Student: Which surface of the target, a DUF503 domain-containing protein, does this nanobody cover?

The target sequence is: MNVGVCKLTLRLPENQNLKGKRRVVKSLCERIRIKFNVAIAEVGNNDKWQVATLGITCVSNSNRQVEQALDQVISYIEVSRMDVEMVECEVEAISGF

The starting nanobody is: QGQLVESGGGLVQPGGSLRLSCADAGDRFSRHAMAWYRQAPGKERELVARIGIVGKTKYADFVKGRFTISRDNAKSTLYLQMNSLKPEDTAMYYCARGTFSSSGDELAYWGQGTRVTVSA

Computed backbone of the complex, before any changes:
Amino acid sequence: MNVGVCKLTLRLPENQNLKGKRRVVKSLCERIRIKFNVAIAEVGNNDKWQVATLGITCVSNSNRQVEQALDQVISYIEVSRMDVEMVECEVEAISGF
Amino acid sequence: QGQLVESGGGLVQPGGSLRLSCADAGDRFSRHAMAWYRQAPGKERELVARIGIVGKTKYADFVKGRFTISRDNAKSTLYLQMNSLKPEDTAMYYCARGTFSSSGDELAYWGQGTRVTVSA
């Protein structure tokens, strides 16, 4: 069993308050859950209204498949969202379960 | 510590071209958005161009199609091709890893800069 883990740091340059950040992040996470077979949540204790940290996970019987699935999510977020800028990503595949 | 080292600056005549390079000595180049900023004497540092993790680009309005940002993840190198240079492009040019526009609490790592001078 292989587990893919991704941590994304996002910037919301047009966001004006914390309620606005939570709305954007919620909408993004809901869209990702519908479109991709992954778990996703905001995992940062960041009280900044222009920065969000997301955690994304998936499982497969192949390290390549978990990495590809996470890469597709990352690409979708960067390409499809105008209100979000992806600053950094960390991707890891964990095997041996 | 991921050091960023800019090169390719110099003196050029108006209408000329320069290609700036930024080498990232760290092992995480492909995991970051990258940007070029510039700062002229007495002015605030301003965004020139940004390139995302998967290659989406964004340019400041003053660029007007004259500059092209690119990245080579295999070489851990960021580029800025500058064409049709104008005297107002004279500035110190900085490579940055990660970009924030807020108060600067989550700052990008910066290079030391390379000077570009455009004069007759």

Tutor: It covers a stretch of beta sheet and a neighboring helix. With each chain numbered sequentially, the target's strands offer nonpolar Val51, Met86 and Val87 among charged Arg11, Glu85, Glu88 and Glu90, while the helix presents Glu78. All structures and outcomes here are computed, and none has been checked by experiment. Each design is compared with the parent sequence, meaning the best one so far.

Student: What does S101N do in the binder's CDR3?

Tutor: The ranking is essentially unchanged, so the parent sequence stays. Ser101 only grazes the target's Arg11, and asparagine finds no lasting partner. Elsewhere, binder His32 gains a hydrogen bond to target Glu88, while binder Phe100 loses contact with Arg11.

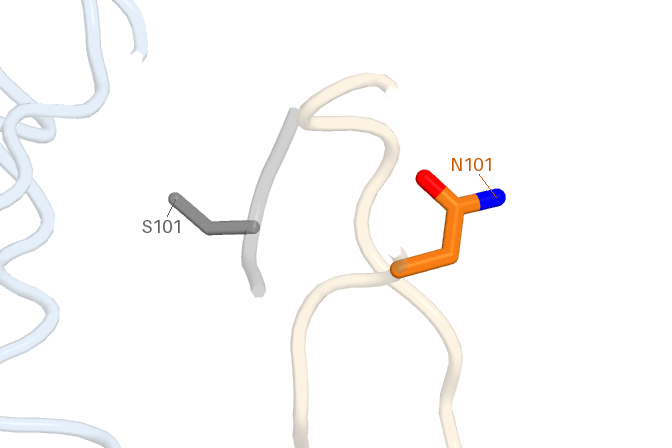
S101N, with the old binder overlaid on the new pose, shows the old side chain in gray and the new in orange, with no target residue (otherwise blue) near enough to draw. Throughout, dashed lines are the polar contacts of just the one model drawn; a bond that most other predictions lack is treated as absent in the text.

Student: How about R31I in CDR1 with F100Y in CDR3?

Tutor: That pair is computed to be strongly unfavorable and is dropped. In the parent sequence, Arg31 pairs its backbone with target Cys89, and Phe100 rests on target Thr9, Arg11, Val51 and Val87. The variant cannot be placed reliably, so neither substitution can be singled out.

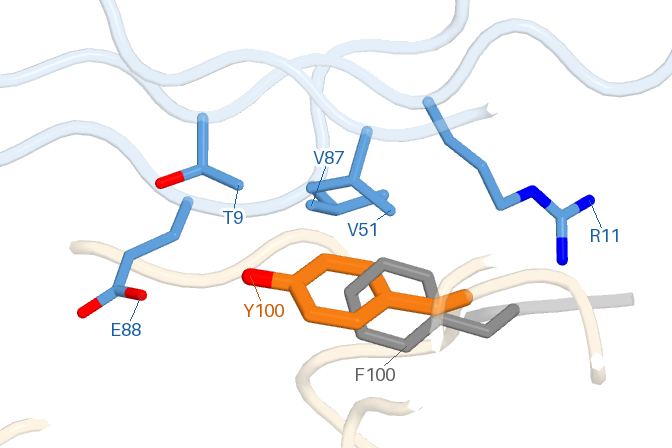
F100Y is shown with target Thr9, Arg11, Val51, Val87 and Glu88.

Student: And S101Y?

Tutor: It ranks about level and is not kept. Like asparagine, tyrosine makes no steady contact here, suggesting that this position contributes little. Binder Phe100 loses its packing against target Arg11 and Val87 at no evident cost.

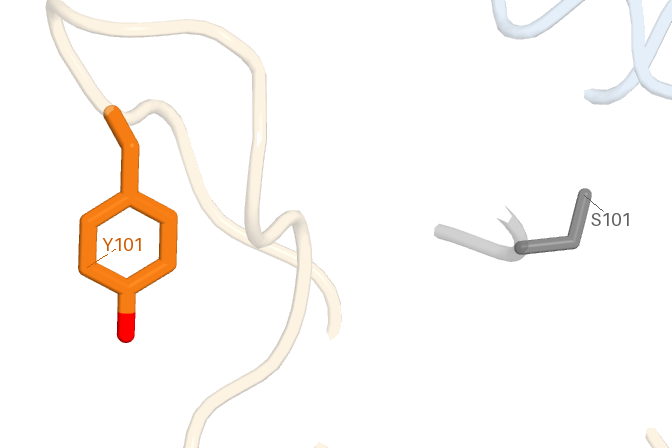
S101Y appears with the old binder overlaid on the new pose and no target residue in range.

Student: What happens with F100V?

Tutor: It is predicted to improve binding and enters the parent sequence. Valine keeps the ring's contacts with target Thr9, Val51 and Val87 but gives up Arg11. A compact, branched side chain may fit this largely nonpolar patch more comfortably.

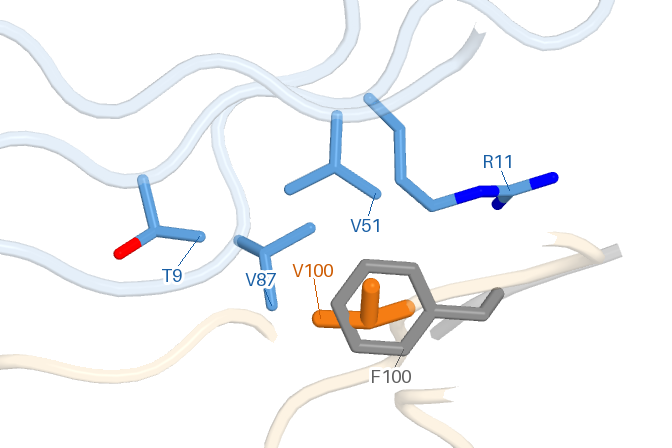
F100V is drawn beside target Thr9, Arg11, Val51 and Val87.

Student: What about its neighbor, with T99F?

Tutor: This design ranks lower, so threonine stays. Thr99 just brushes target Val87, whereas phenylalanine lies against both Val87 and Arg11. The added contact does not explain the decline.

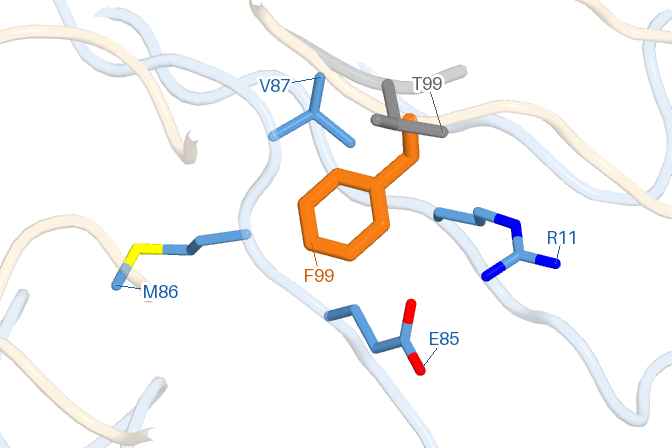
T99F is shown with target Arg11, Glu85, Met86 and Val87.

Student: How does G52N in CDR2 fare with V100W?

Tutor: The design is far less likely to bind, by the model, and is set aside. Gly52 sits at the fringe of target Glu78, and Val100 occupies the sheet patch. Either larger replacement might crowd the interface, but no trustworthy pose is available to show it.

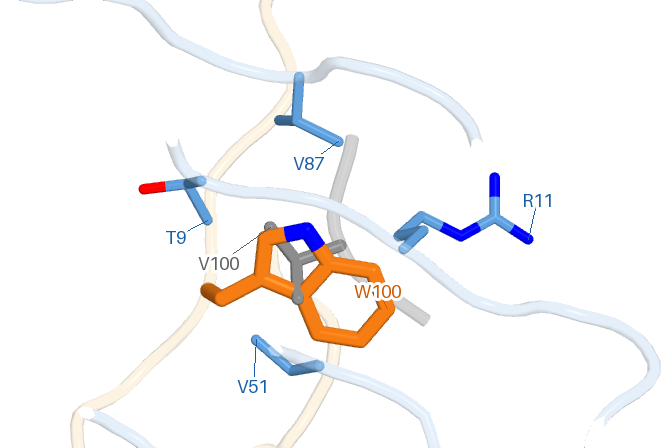
V100W, overlaid on the earlier design's pose, appears with target Thr9, Arg11, Val51 and Val87.

Student: What does G98I do in CDR3?

Tutor: It is computed to be neutral, leaving the parent sequence as it is. Isoleucine turns glycine's marginal contact with target Val87 into real packing, but that alone apparently adds little.

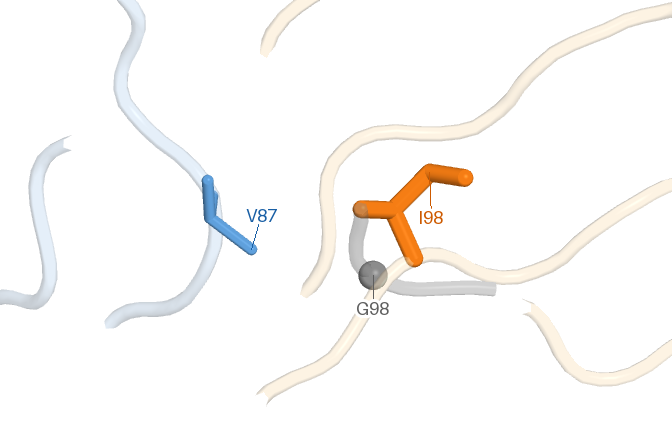
G98I is drawn next to target Val87.

Student: And E106Y with A108L, in the same loop?

Tutor: This design is superior by the score, and both substitutions carry forward. Glu106 has no stable partner, while tyrosine settles against target Arg11 and Val87. An aromatic ring can cover both arginine's flat end and a nonpolar side chain, which plausibly explains the gain. Position 108 makes no lasting contact either way, and binder Lys58 loses its salt bridge to target Glu85.

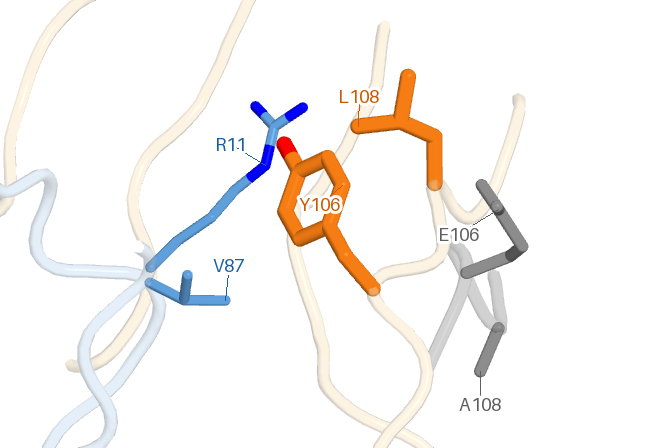
E106Y and A108L are shown with target Arg11 and Val87.

Student: In CDR2, what comes of R50H with V54L?

Tutor: Together they are predicted to impair binding severely, and neither is kept. Arg50 forms a salt bridge with target Glu85 and a hydrogen bond to the Met86 backbone, whereas histidine scarcely reaches Glu85. Leucine adds packing against target Ile74 and Met86, but binder positions 53 to 55 lose their backbone hydrogen bonds to target Glu78. Either loss could matter, even though binder Lys58 regains its salt bridge.

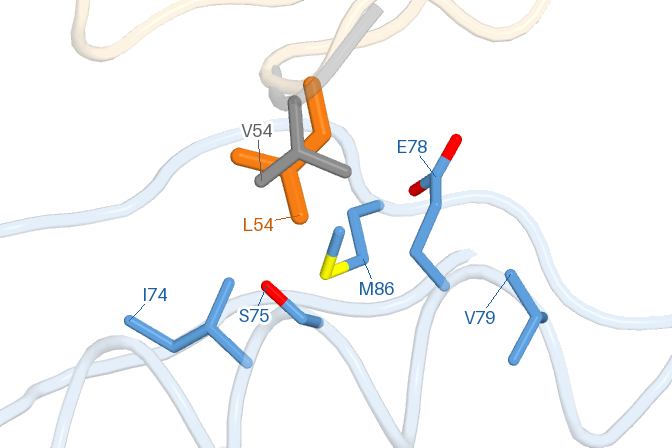
V54L appears among target Ile74, Ser75, Glu78, Val79 and Met86.

Student: What if Y106E restores the glutamate?

Tutor: It ranks lower, so Tyr106 remains. Glutamate now contacts target Arg11 and Val87, as tyrosine does, and even forms a salt bridge with Arg11. Since binder Leu108 is unchanged, the comparison suggests that the ring is worth more here than a charge pair.

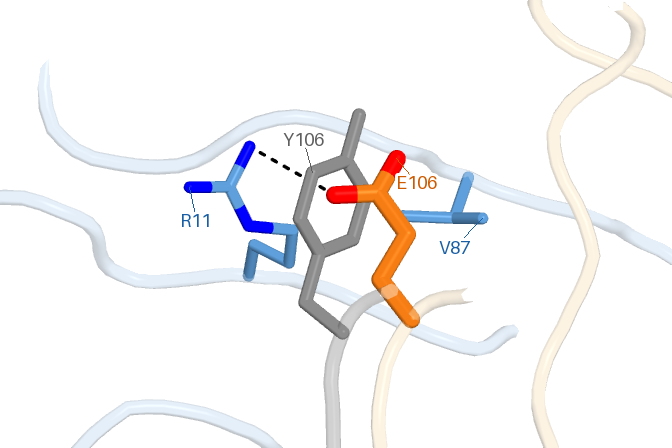
Y106E is drawn with target Arg11 and Val87.

Student: How about H32S in CDR1 with G98E?

Tutor: The pair is computed to be highly favorable and joins the parent sequence. His32 leans on target Glu88, while serine only skims Val87 and Glu88. Glu98 trades glycine's faint contact with target Val87 for a place near target Glu85, where like charges should repel. Salt bridges do appear from binder Lys58 to Glu85 and from binder Asp105 to target Lys48. Still, the local contacts do not explain so large a gain, and neither substitution can take sole credit.

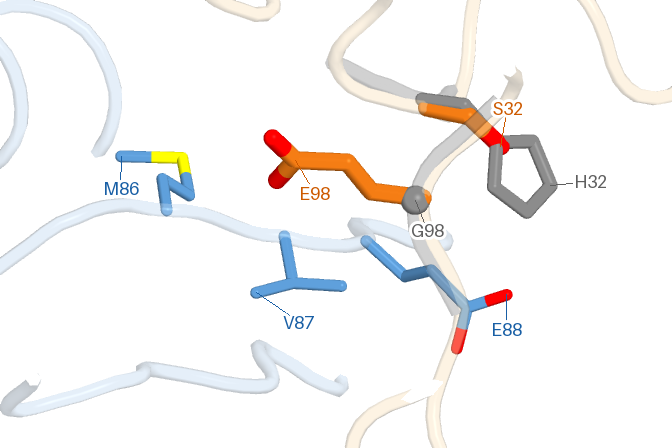
H32S and G98E are shown with target Met86, Val87 and Glu88.

Student: What about V100A together with Y106E?

Tutor: That design is far inferior by the score and is discarded. Alanine keeps target Thr9 and gains a backbone hydrogen bond to Glu88, but loses valine's contact with Val51. Glu106 replaces the ring and pairs with target Arg11, as does binder Glu98, while binder Arg50 comes near that same positive charge. Reduced nonpolar coverage may outweigh the new polar bonds.

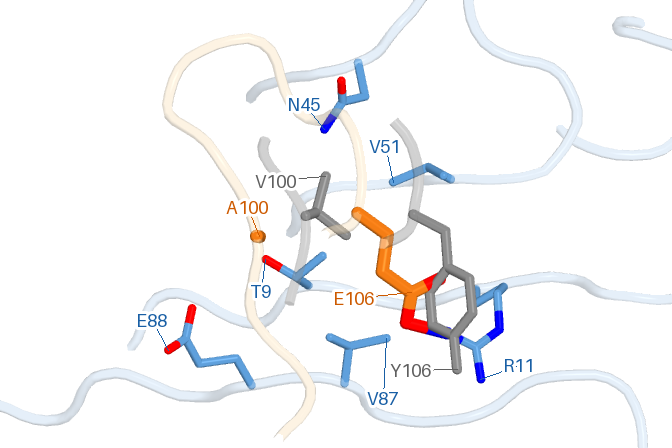
V100A and Y106E appear with target Thr9, Arg11, Asn45, Val51, Val87 and Glu88.

Student: And R28T in CDR1 with V100N?

Tutor: Binding is predicted to be impaired, so the parent sequence stands. Threonine loses Arg28's salt bridge to target Glu90, and polar Asn100 touches target Thr9 but no longer Val51. Either could be responsible.

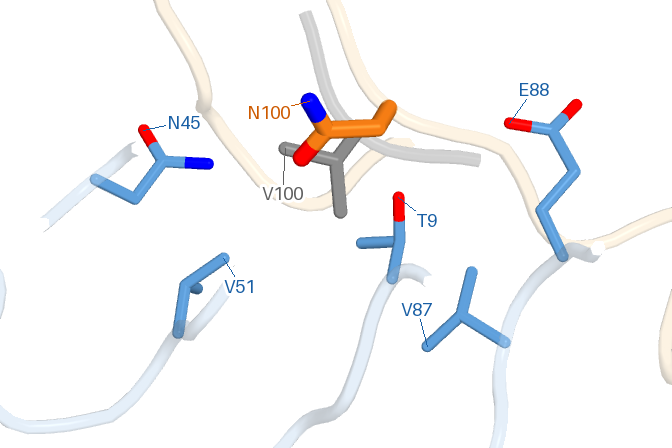
V100N is drawn with target Thr9, Asn45, Val51, Val87 and Glu88.

Student: What do E98S and G104I do in CDR3?

Tutor: They rank much lower and are not retained. Serine lies against target Val87 and removes the like-charge pairing with Glu85. Isoleucine loses Gly104's light contacts with target Asn45, Lys48 and Val51, and binder Ser103 loses its backbone hydrogen bond to Lys48. Glycine may permit a loop shape that isoleucine resists, though the two effects are not separated.

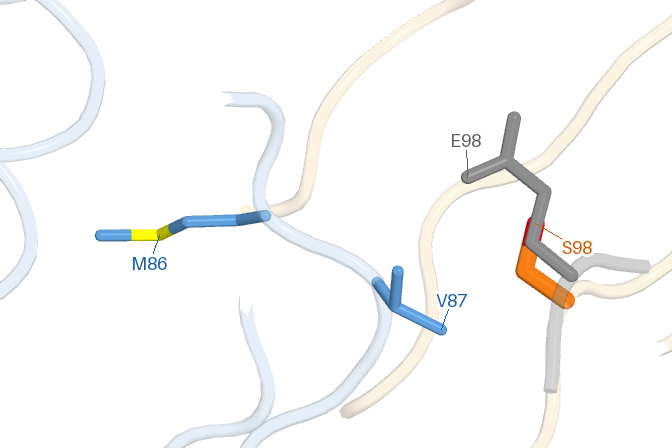
E98S is shown beside target Met86 and Val87.

Student: How does T99S compare?

Tutor: There is no appreciable change in rank, and threonine stays. Both side chains hydrogen-bond to target Glu88, so the hydroxyl seems sufficient. Binder Val100 gains contacts with target Val87 and Glu88, while binder Asp105 loses its salt bridge.

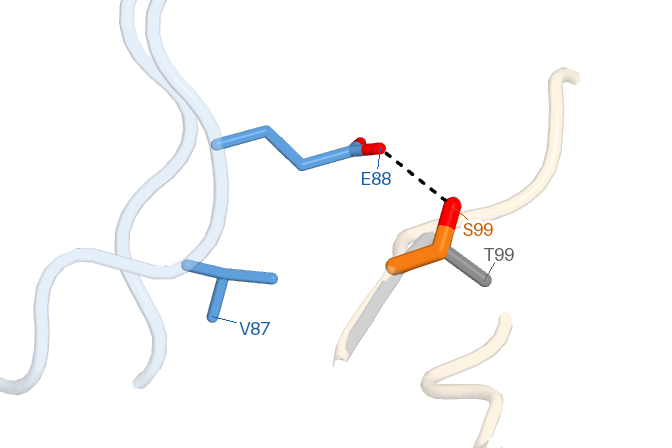
T99S appears with target Val87 and Glu88.

Student: What does Y106E do alone in the current parent sequence?

Tutor: It is computed to be unfavorable, so tyrosine is kept. Glutamate pairs with target Arg11 but shifts from Val87 to Val51, and binder Arg50 and Asp105 lose their salt bridges. The decline is smaller than with V100A included, suggesting that alanine carries a cost of its own.

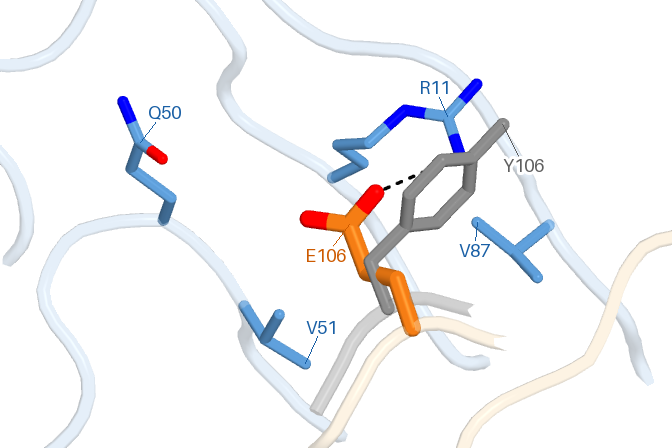
Y106E is shown with target Arg11, Gln50, Val51 and Val87.

Student: And G55Y in CDR2 with V100H?

Tutor: By the model, this design is less likely to bind, and it is dropped. Tyrosine loses Gly55's backbone hydrogen bond to target Glu78. Histidine keeps target Thr9 and bonds to Glu88 but, like alanine and asparagine, lets go of Val51. Both losses may contribute.

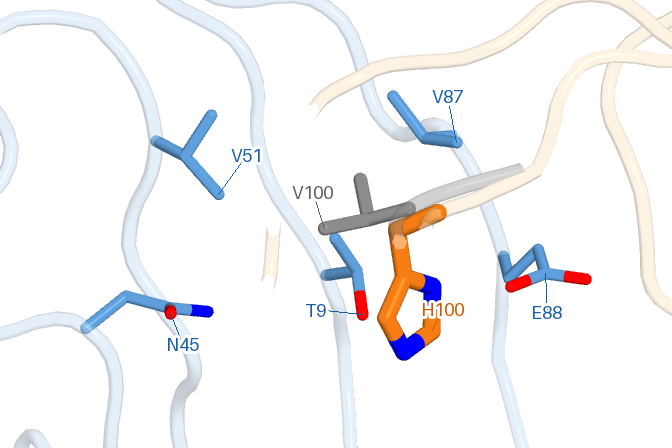
V100H is drawn with target Thr9, Asn45, Val51, Val87 and Glu88.

Student: What about S103D in CDR3?

Tutor: It ranks alongside the parent sequence and is not adopted. Both residues bond to target Lys48 through their backbone, which may be why the side chain matters little.

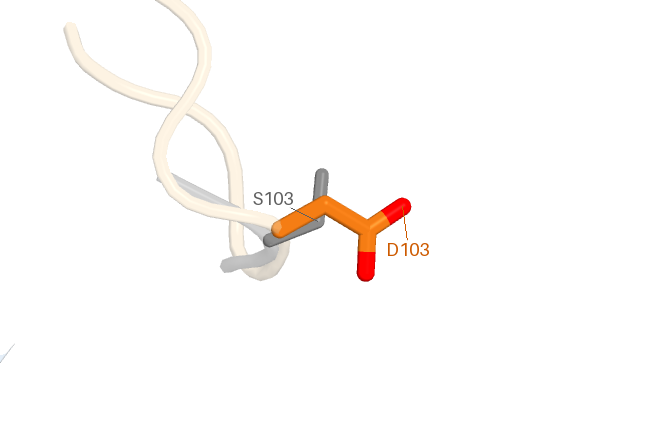
S103D is shown with no target residue close enough to draw.

Student: What does A33G do in CDR1?

Tutor: Predicted binding is about the same, so alanine stays. Glycine gives up the methyl group's contact with target Val87 but preserves the hydrogen bond between their backbones, apparently the more important interaction.

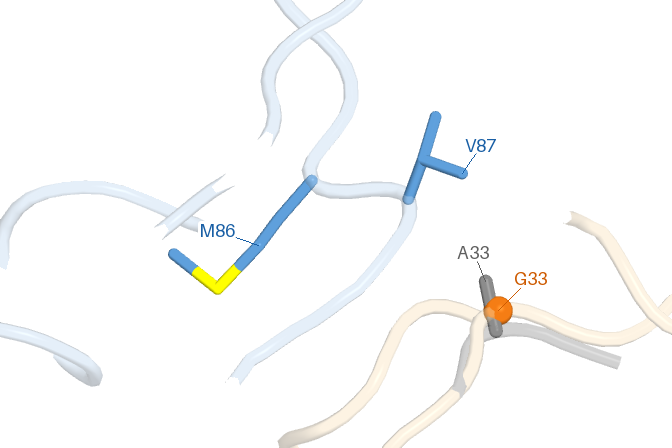
A33G appears beside target Met86 and Val87.

Student: Which design is best overall?

Tutor: The one carrying H32S, G98E, F100V, E106Y and A108L. It ranks far higher than the start, and its interface is predicted with confidence.

Its sequence is: QGQLVESGGGLVQPGGSLRLSCADAGDRFSRSAMAWYRQAPGKERELVARIGIVGKTKYADFVKGRFTISRDNAKSTLYLQMNSLKPEDTAMYYCARETVSSSGDYLLYWGQGTRVTVSA

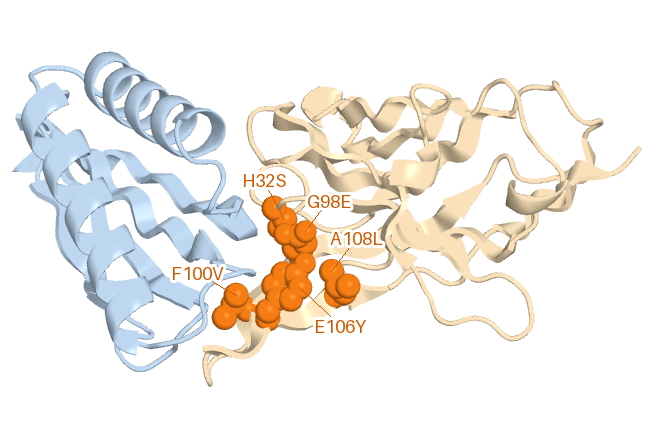
The whole final complex shows the target in pale blue and the binder in pale orange, with side chains that differ from the start as orange spheres.

Student: So what does this target want from a binder?

Tutor: The predictions favor keeping a frame of backbone hydrogen bonds, from binder positions 31 and 33 to target Cys89 and Val87, and from binder positions 53 to 56 to target Glu78. Complementary charges surround it: binder Arg50 and Lys58 meet target Glu85, binder Arg28 meets target Glu90, and binder Asp105 meets target Lys48.

In CDR3, they favor compact, nonpolar valine at 100 against target Thr9 and Val51, aromatic tyrosine at 106 over target Arg11 and Val87, and a small hydroxyl side chain at 99. Binder Ser32 and Glu98 are supported only as a pair, while positions 101 and 103 tolerate the substitutions tried.

They disfavor phenylalanine at binder position 99 and glutamate at 106. More tentatively, since the evidence comes from paired substitutions, they argue against bulky, polar or very small residues at 100, enlarging binder Gly52, Gly55 or Gly104, and trading CDR2's polar bonds for extra packing.